# Single edits to a nanobody against an endospore appendage protein

The target was an endospore appendages core domain-containing protein, and the sequence used may represent only one domain of it. The binding site spanned several strands and adjoining loops, a surface rich in alanine, glycine and threonine with some larger hydrophobic side chains among them.

Target sequence: MENYSANLSCCANSQKNIVQDKVCINWTASAAPAIIYADNIAQDIYASGYLKVDTGTGPVTLVFYSGGIGGTAVETITVATGSGASFTVRRFDTVTILGTASAETGEFCMTIRYTLI

Starting nanobody (VHH) sequence: EVQLVESGGGVVQPGGSLRLSCAASGFTVSNFVMYWYRQAAGIERELIARIVNDDNKYYVDSVKGRFTISRDNSENTMYLQMNSLRAEDTGLYYCAKDGPNPLSPLDLYIWGQGTLVTVSS

Computed backbone of the complex, before any changes:
């Protein structure tokens, strides 16, 4: 049972607010990279989510970058067709997806968390 | 200040081998996904190999089993070992790294200037 008055009282004791945004897309991959997430939020973010690979030869790789599109790859996750993988990744701002010539398809979802100042 | 310089191209007979090099400056090769493309006369550049890390390499079917992509972090250089070369492998070979604006096909990559490979009798 949720109580909006209790939630307001709880927030009054906090110096920070956590924002949670959920993003989900259906994607098609190729051997060339495609951006599936890019953020311009000035705060450190972290996320948990999953990748599902539905069709194609595979495998499919997610690459998480920090420092924008030309920045450093901080995490990679590789998933076979017909499979999925969940993840938790911190301090990234861009995600690309890499597949093969078979034009894989699937689903990508994540919940992004960051603090408002 | 990011630069890629290809070398190692040349003329070779069918069945021969060449090793191409892509020397990088302004970034560390192990921190990025890197690519080899080739371009035959009158044809668009085609992706032939991609390396995410030593355990995650991709090749198009036409070169699979004959070409090997690798990189040497101590030399900050990516390589393409090309074996069993065929006439259809003739072309200008480019290395590439993810570019600053992958939303545009023209800006998807940062490119080297290319090195020519000619396979002829």
């Amino acid at each position: 049972m949720e109580n909006y008055s209790a939630n307001l009282s709880c927030c009054a004791n906090s110096q920070k607010n956590i924002v949670q945004d959920k993003v989900c897309i259906n994607w098609t991959a190729s051997a060339a990279p495609a951006i599936i997430y890019a953020d311009n939020i000035a705060q450190d973010i972290y996320a948990s989510g999953y990748l599902k690979v539905d069709t194609g030869t595979g495998p499919v790789t997610l690459v998480f970058y920090s420092g924008g599109i030309g920045g450093t790859a901080v995490e990679t996750i590789t998933v076979a067709t017909g499979s999925g993988a969940s993840f938790t990744v911190r301090r990234f701002d861009t995600v690309t997806i890499l597949g093969t010539a078979s034009a894989e398809t699937g689903e990508f979802c994540m919940t992004i968390r960051y603090t408002l100042i | 200040e990011v630069q890629l310089v290809e070398s190692g191209g040349g003329v070779v007979q069918p069945g021969g081998s060449l090793r191409l090099s892509c020397a990088a400056s302004g970034f560390t090769v192990s921190n990025f996904v890197m690519y080899w493309y080739r371009q035959a006369a009158g044809i668009e550049r085609e992706l032939i190999a991609r390396i995410v890390n030593d355990d995650n390499k991709y090749y198009v079917d036409s070169v699979k089993g004959r070409f090997t992509i690798s990189r040497d972090n101590s030399e900050n250089t990516m390589y393409l070992q090309m074996n069993s070369l065929r006439a259809e492998d003739t072309g200008l070979y480019y290395c590439a790294k993810d570019g600053p604006n992958p939303l545009s096909p023209l800006d998807l990559y940062i490119w080297g200037q290319g090195t020519l490979v000619t396979v002829s009798s």

Residues are numbered sequentially along each chain, not by an antibody scheme. The target's strands contributed I35, T61, V63, Y65, T72, A73, T76, T78 and L98 to the site, and its loops contributed S30–P33, G67–G71 and G99–A101. All structures and binding changes described here are computational predictions, not experimental observations. Each edit was made to the best design so far and judged against it.

## 1. D98→G

With D98→G in CDR3, the nanobody was predicted to bind far worse than the starting design. The aspartate had formed a hydrogen bond with target Y65, and the glycine variant could not be placed reliably on the target. Glycine removes the carboxylate and frees the backbone, either of which may have unsettled CDR3 in this sequence context. The starting design was retained.

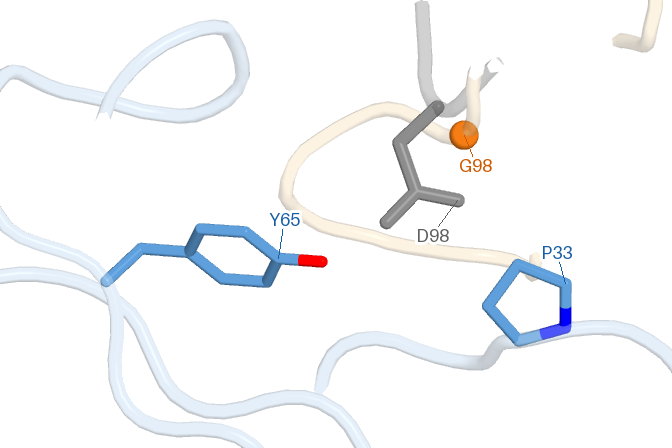
Binder edit D98→G is shown on the earlier design's pose near target P33 and Y65, with the old side chain in gray, the new residue in orange and target residues in blue. The close-ups each come from a single predicted structure, whose polar contacts are dashed; the discussion ignores those that don't recur across predictions.

## 2. L103→F

The CDR3 edit L103→F was predicted to be tolerated, leaving binding about the same. Leucine had rested against target I35, whereas the larger phenylalanine lay against target A38 and N40. One packing contact appeared to have been traded for another of similar value, and leucine was kept.

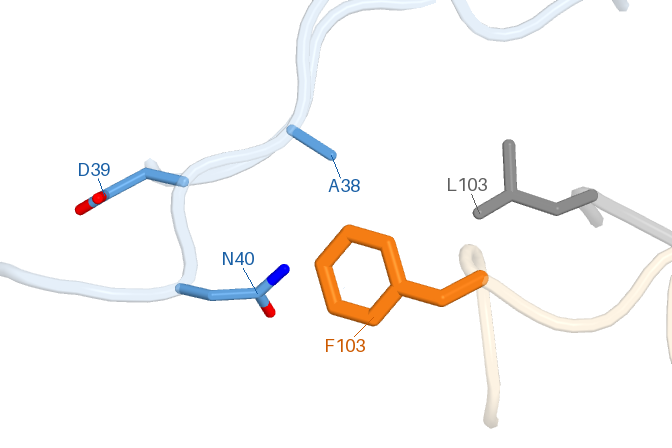
Binder edit L103→F is shown with target A38, D39 and N40, the earlier binder superimposed on the new pose.

## 3. V52→I

Predicted affinity was essentially unchanged by V52→I in CDR2. Valine had only grazed target T61, T76 and L98, and isoleucine, longer by a carbon, packed against them. Elsewhere, binder K97 and the backbone of binder G99 gained hydrogen bonds to the backbone of target G70, and binder D98 met target I69. These added contacts did not explain the neutral result. The edit was not carried forward.

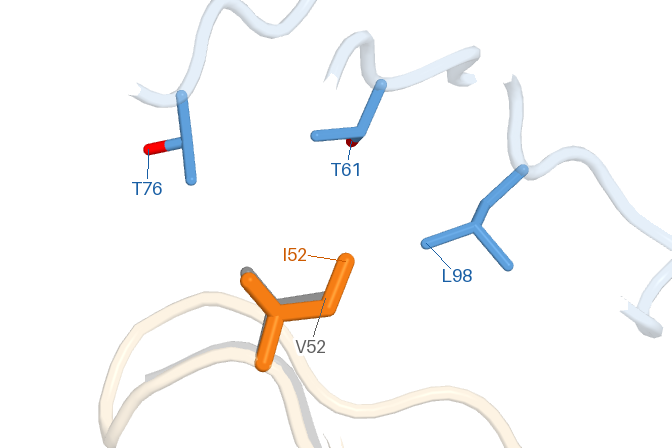
Binder edit V52→I is shown beside target T61, T76 and L98.

## 4. N31→Q

In CDR1, N31→Q had a neutral predicted effect. The asparagine's backbone had been hydrogen-bonded to that of target A73, while glutamine made only slight contact there. The edit conserved the side-chain amide, and the result suggested that the interface could absorb some loosening of this backbone pairing. Asparagine stayed.

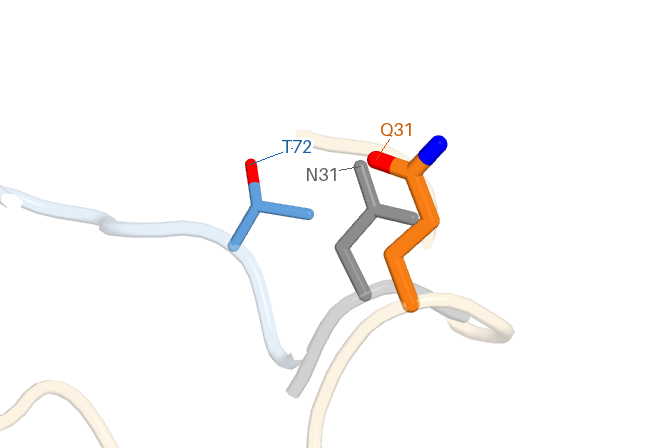
Binder edit N31→Q is shown near target T72.

## 5. F32→V

The design carrying F32→V in CDR1 was predicted to bind better. Phenylalanine had lain against target G70 and G71, and the smaller valine scarcely reached G71. Meanwhile, binder K97 gained a hydrogen bond to the backbone of target G70, and binder D98 packed against target I69.

Removing the bulky ring may have let this glycine-rich target loop settle against CDR3. The same contacts had appeared with V52→I without benefit, however, so they were at most part of the explanation. This became the best design so far.

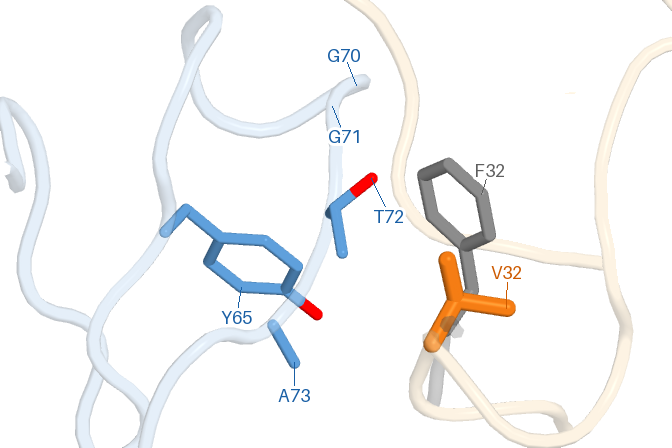
Binder edit F32→V is shown with target Y65, G70, G71, T72 and A73.

## 6. G99→T

Added to the V32 design, G99→T in CDR3 left predicted binding about where it was. The glycine had shared a backbone hydrogen bond with target G70, whereas threonine merely brushed target I69. Binder N31 also lost its packing against target T72, as did binder V33 against target V63 and L98. Why these losses carried no evident cost was unclear. The edit was not kept.

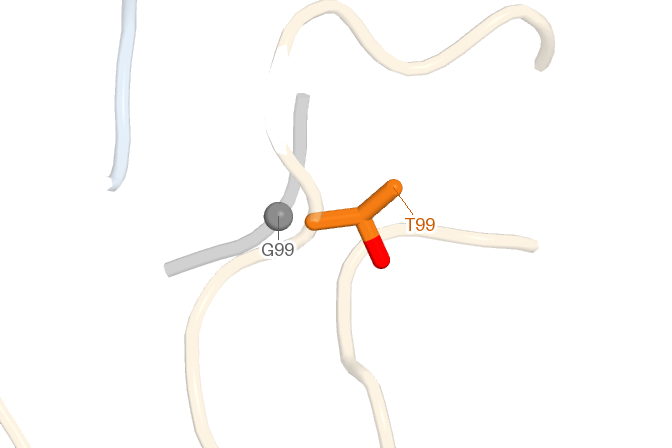
Binder edit G99→T is shown, with no target residue near enough to be drawn.

## 7. K97→D

The charge reversal K97→D in CDR3 was predicted to be severely damaging. Lysine had donated a hydrogen bond to the backbone of target G70, and no dependable binding mode emerged for the variant. Aspartate is much shorter and cannot ordinarily donate to a backbone carbonyl, so it probably lacked both the reach and the chemistry for this loop. Lysine was retained.

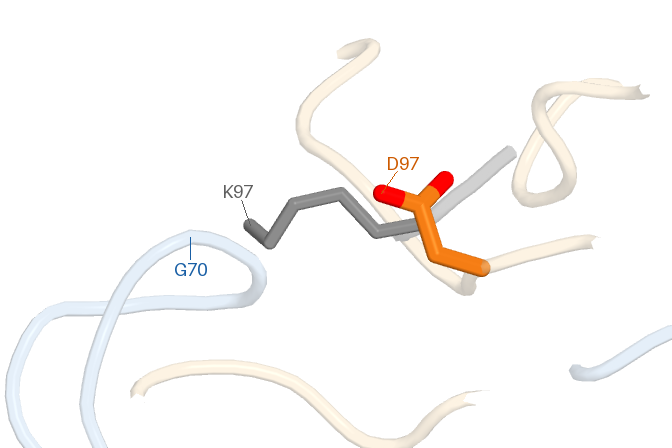
Binder edit K97→D is shown next to target G70.

## 8. V33→M

V33→M in CDR1 gave a design expected to be a much weaker binder. Valine had sat against target V63 and L98, a hydrophobic patch on the strands. Methionine is also hydrophobic, so its greater length was the likelier problem, although the variant's placement was too uncertain to show a clash. Valine remained.

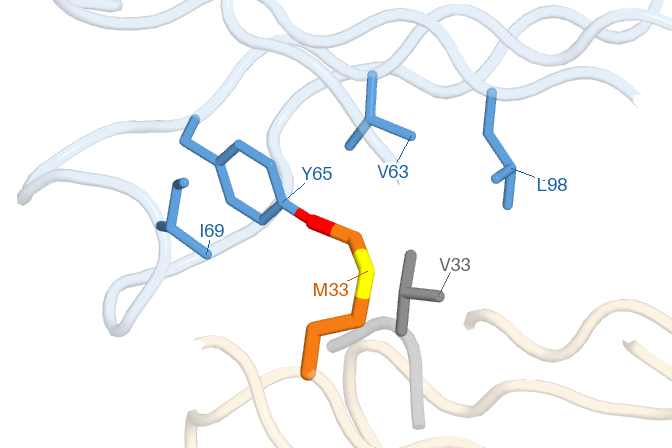
Binder edit V33→M is shown among target V63, Y65, I69 and L98.

## 9. Y58→R

The predicted effect of Y58→R in CDR2 was strongly negative. Tyrosine had bridged neighbouring target loops, packing against A31 and T100 and hydrogen-bonding to the backbone of A101. With arginine, the complex could not be modelled with confidence. A flexible, charged side chain was presumably a poor substitute for an aromatic ring against these small, uncharged residues, and the edit was dropped.

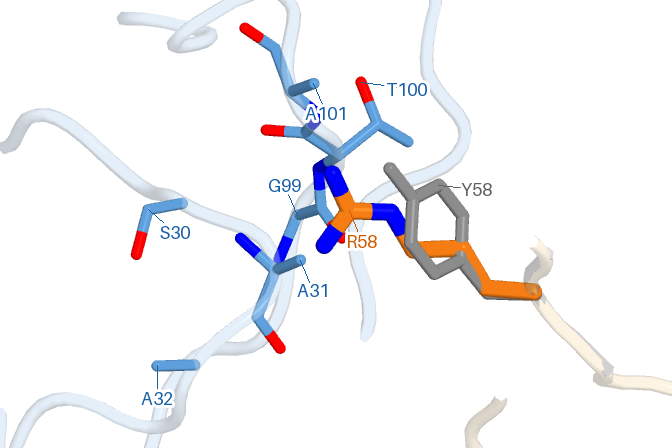
Binder edit Y58→R is shown on the earlier design's pose with target S30–A32 and G99–A101.

## 10. Y35→K

Predicted affinity was far lower after Y35→K in CDR1. Tyrosine had packed against target P33, a common pairing in which an aromatic face covers the proline ring. The lysine variant had no well-defined position on the target. Losing that flat surface and bringing a charge to a nonpolar spot may both have contributed. Tyrosine was kept.

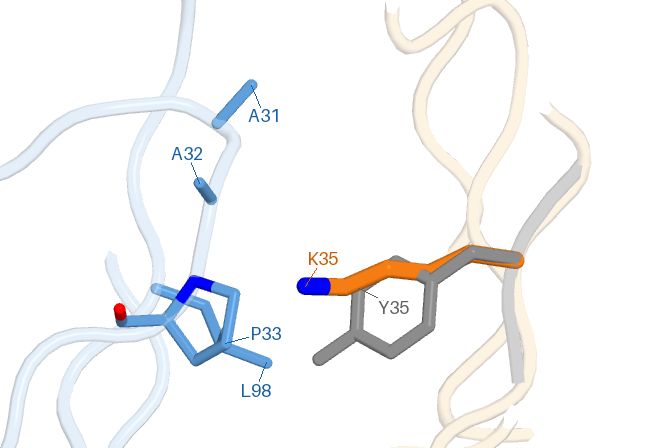
Binder edit Y35→K is shown on the earlier design's pose with target A31, A32, P33 and L98.

## 11. V52→D

With V52→D in CDR2, the nanobody was predicted to bind much worse. In the best design so far, valine lay against target T76, and its replacement left the binding geometry unresolved. Since isoleucine had been tolerated here in the starting design, the likely difficulty was the cost of shielding a carboxylate from water, more than its size. The edit was discarded.

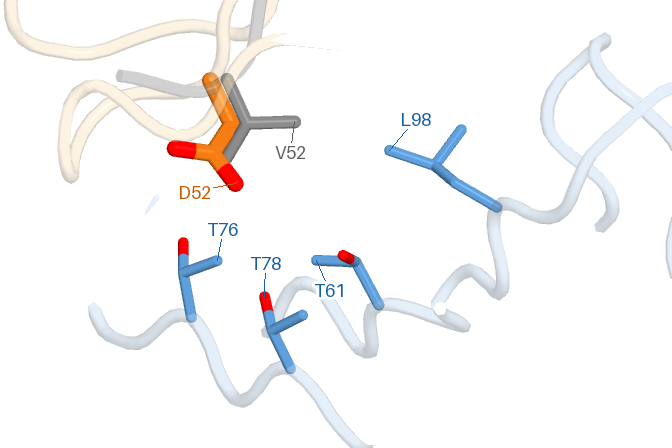
Binder edit V52→D is shown with target T61, T76, T78 and L98.

## 12. G99→S

G99→S in CDR3 was predicted to be tolerated, without benefit. Like threonine, serine gave up the backbone hydrogen bond with target G70 and only skimmed target I69. Packing was also lost between binder N31 and target T72, binder V33 and target V63, and binder P102 and target I35. Glycine thus seemed dispensable here, but the best design so far stayed as it was.

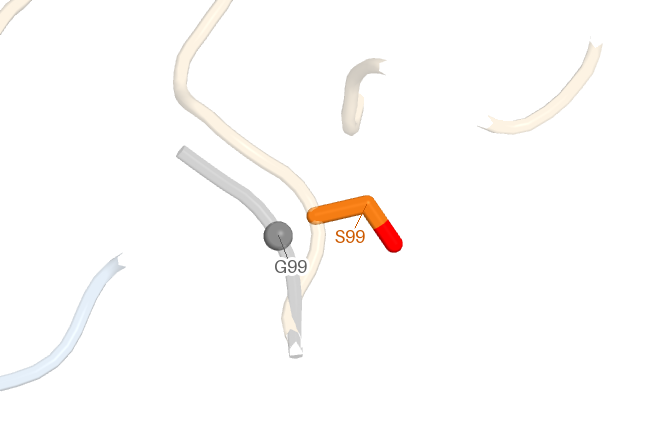
Binder edit G99→S is shown without target residues, none being close enough to draw.

## 13. N53→V

The N53→V design, edited in CDR2, was expected to be a weaker binder. Valine packed against target T76, which asparagine had hardly touched, but nearby binder N56 lost its hydrogen bonds to target T61 and T78. The local gain in packing may have come with a shift in CDR2 that broke more valuable polar contacts. Asparagine was retained.

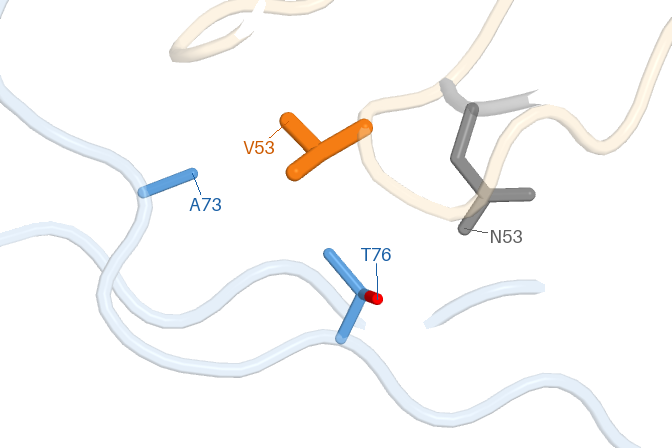
Binder edit N53→V is shown near target A73 and T76.

## 14. Y58→H

Y58→H in CDR2 was predicted to be highly damaging. Histidine still packed against target T100, but lacked tyrosine's contact with target A31 and its hydrogen bond to the backbone of target A101. The smaller, more polar ring apparently could not span both loops, and the edit was not adopted.

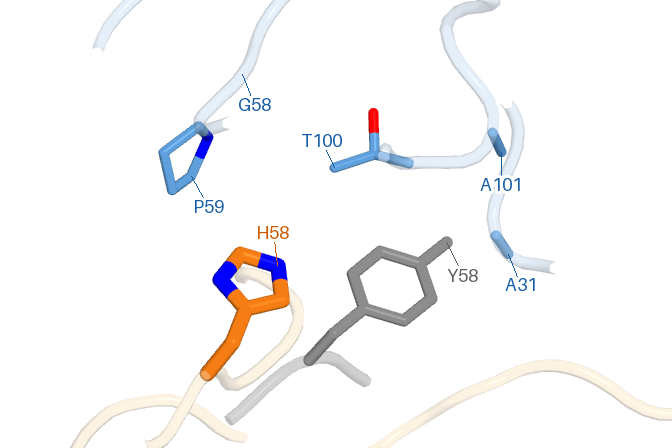
Binder edit Y58→H is shown with target A31, G58, P59, T100 and A101.

## 15. R50→T

R50→T in CDR2 lowered predicted affinity sharply. Arginine had hydrogen-bonded to the backbones of target A31 and target G99 while lying against target L98. No trustworthy arrangement was obtained with threonine. Arginine's long chain and branched hydrogen-bond donor group suit carbonyls on separate loops, which a short threonine probably could not reach. Arginine stayed.

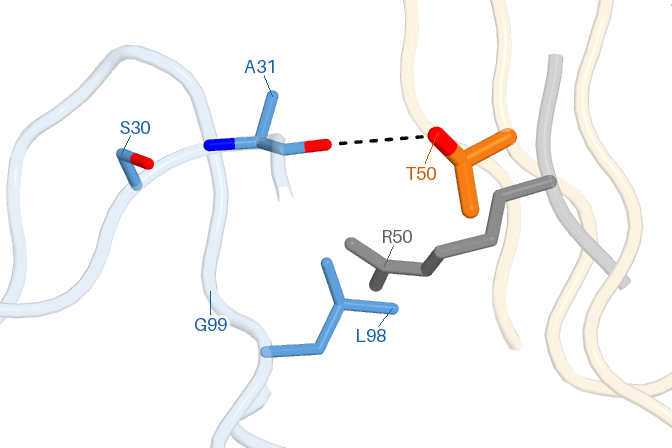
Binder edit R50→T is shown with target S30, A31, L98 and G99.

## 16. D98→G

Made this time in the V32 design, D98→G in CDR3 was predicted to be advantageous. Aspartate had hydrogen-bonded to target Y65 and packed against target I69, whereas glycine made only glancing contact with target I69 and G70. The contacts alone did not explain the gain.

The same edit had been strongly unfavourable in design 1, and the only sequence difference was at binder position 32. One possibility is that a smaller, more flexible residue helped CDR3 fit the target loop only once the phenylalanine was gone. F32→V + D98→G became the best design so far.

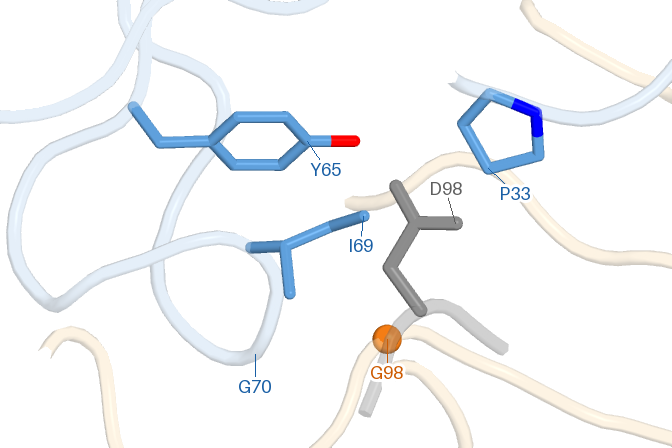
Binder edit D98→G is shown with target P33, Y65, I69 and G70.

## 17. Y58→F

The predicted effect of Y58→F in CDR2 was large and negative. Tyrosine had packed against target A31 and T100, and the phenylalanine variant could not be positioned with any certainty. Because only the hydroxyl was removed, that group appeared important. Yet the hydrogen bond to target A101 was already absent from the best design so far, so the contacts did not account for the loss. Tyrosine was again kept.

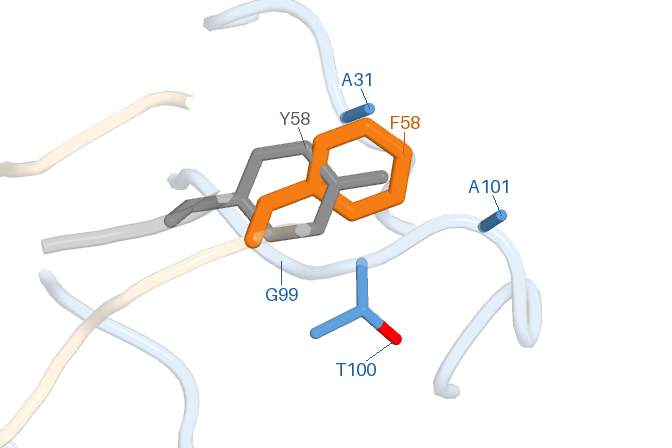
Binder edit Y58→F is shown with target A31, G99, T100 and A101.

## 18. G99→R

Predicted affinity was higher with G99→R in CDR3. Arginine, like the glycine before it, only lightly touched target I69 and G70, but binder L108 gained packing against target I69. The benefit may therefore have been indirect, arising from the shape of CDR3. Threonine and serine had been neutral here but were tried before D98→G, so the effects of side chain and context could not be separated. The edit was kept.

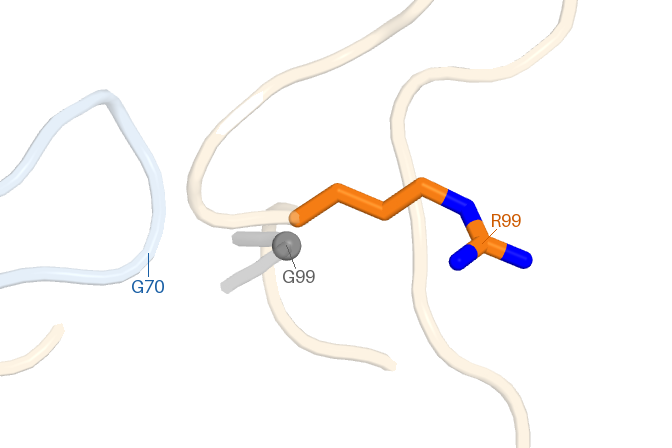
Binder edit G99→R is shown near target G70.

## The best design and what the target favors

The best design overall carried F32→V + D98→G + G99→R and was predicted to bind far better than the start, with a confidently modelled interface.

Final nanobody sequence: EVQLVESGGGVVQPGGSLRLSCAASGFTVSNVVMYWYRQAAGIERELIARIVNDDNKYYVDSVKGRFTISRDNSENTMYLQMNSLRAEDTGLYYCAKGRPNPLSPLDLYIWGQGTLVTVSS

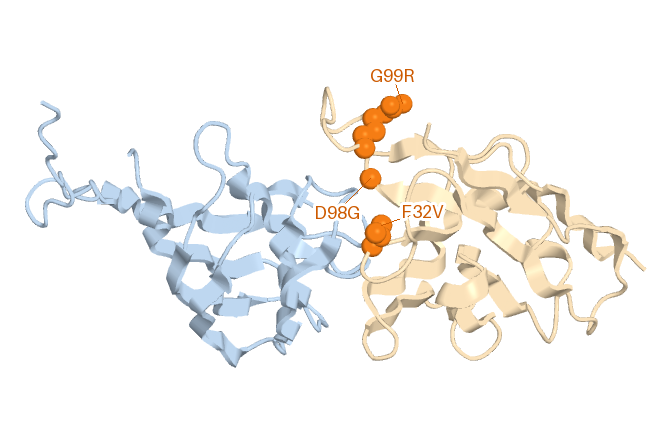
The whole final complex is shown with the target in pale blue, the binder in pale orange and the side chains that differ from the start as orange spheres.

The predictions favored a binder that supplies hydrogen bonds to the target's exposed backbone. Long donor side chains served at binder R50, reaching target A31 and G99, and at binder K97, reaching target G70. The amide of binder N56 paired with target T61 and T78, and the backbone of binder N31 with target A73. Binder Y35, L108 and Y109 covered target P33 with aromatic and aliphatic surface, while framework L47 lay against target A31 and A32. Binder position 58 favored tyrosine over every alternative tried, and positions 33 and 52 favored compact hydrophobic residues against the strands.

Near the target's glycine-rich loop, the predictions favored valine at binder position 32, glycine at 98 once that valine was present, and arginine at 99 alongside both, with binder P102 and L108 packing against target I69. They disfavored lysine at binder position 35, aspartate at 52, a longer side chain at 33, short replacements at 50 or 97, and extra packing at 53 at the expense of the N56 hydrogen bonds.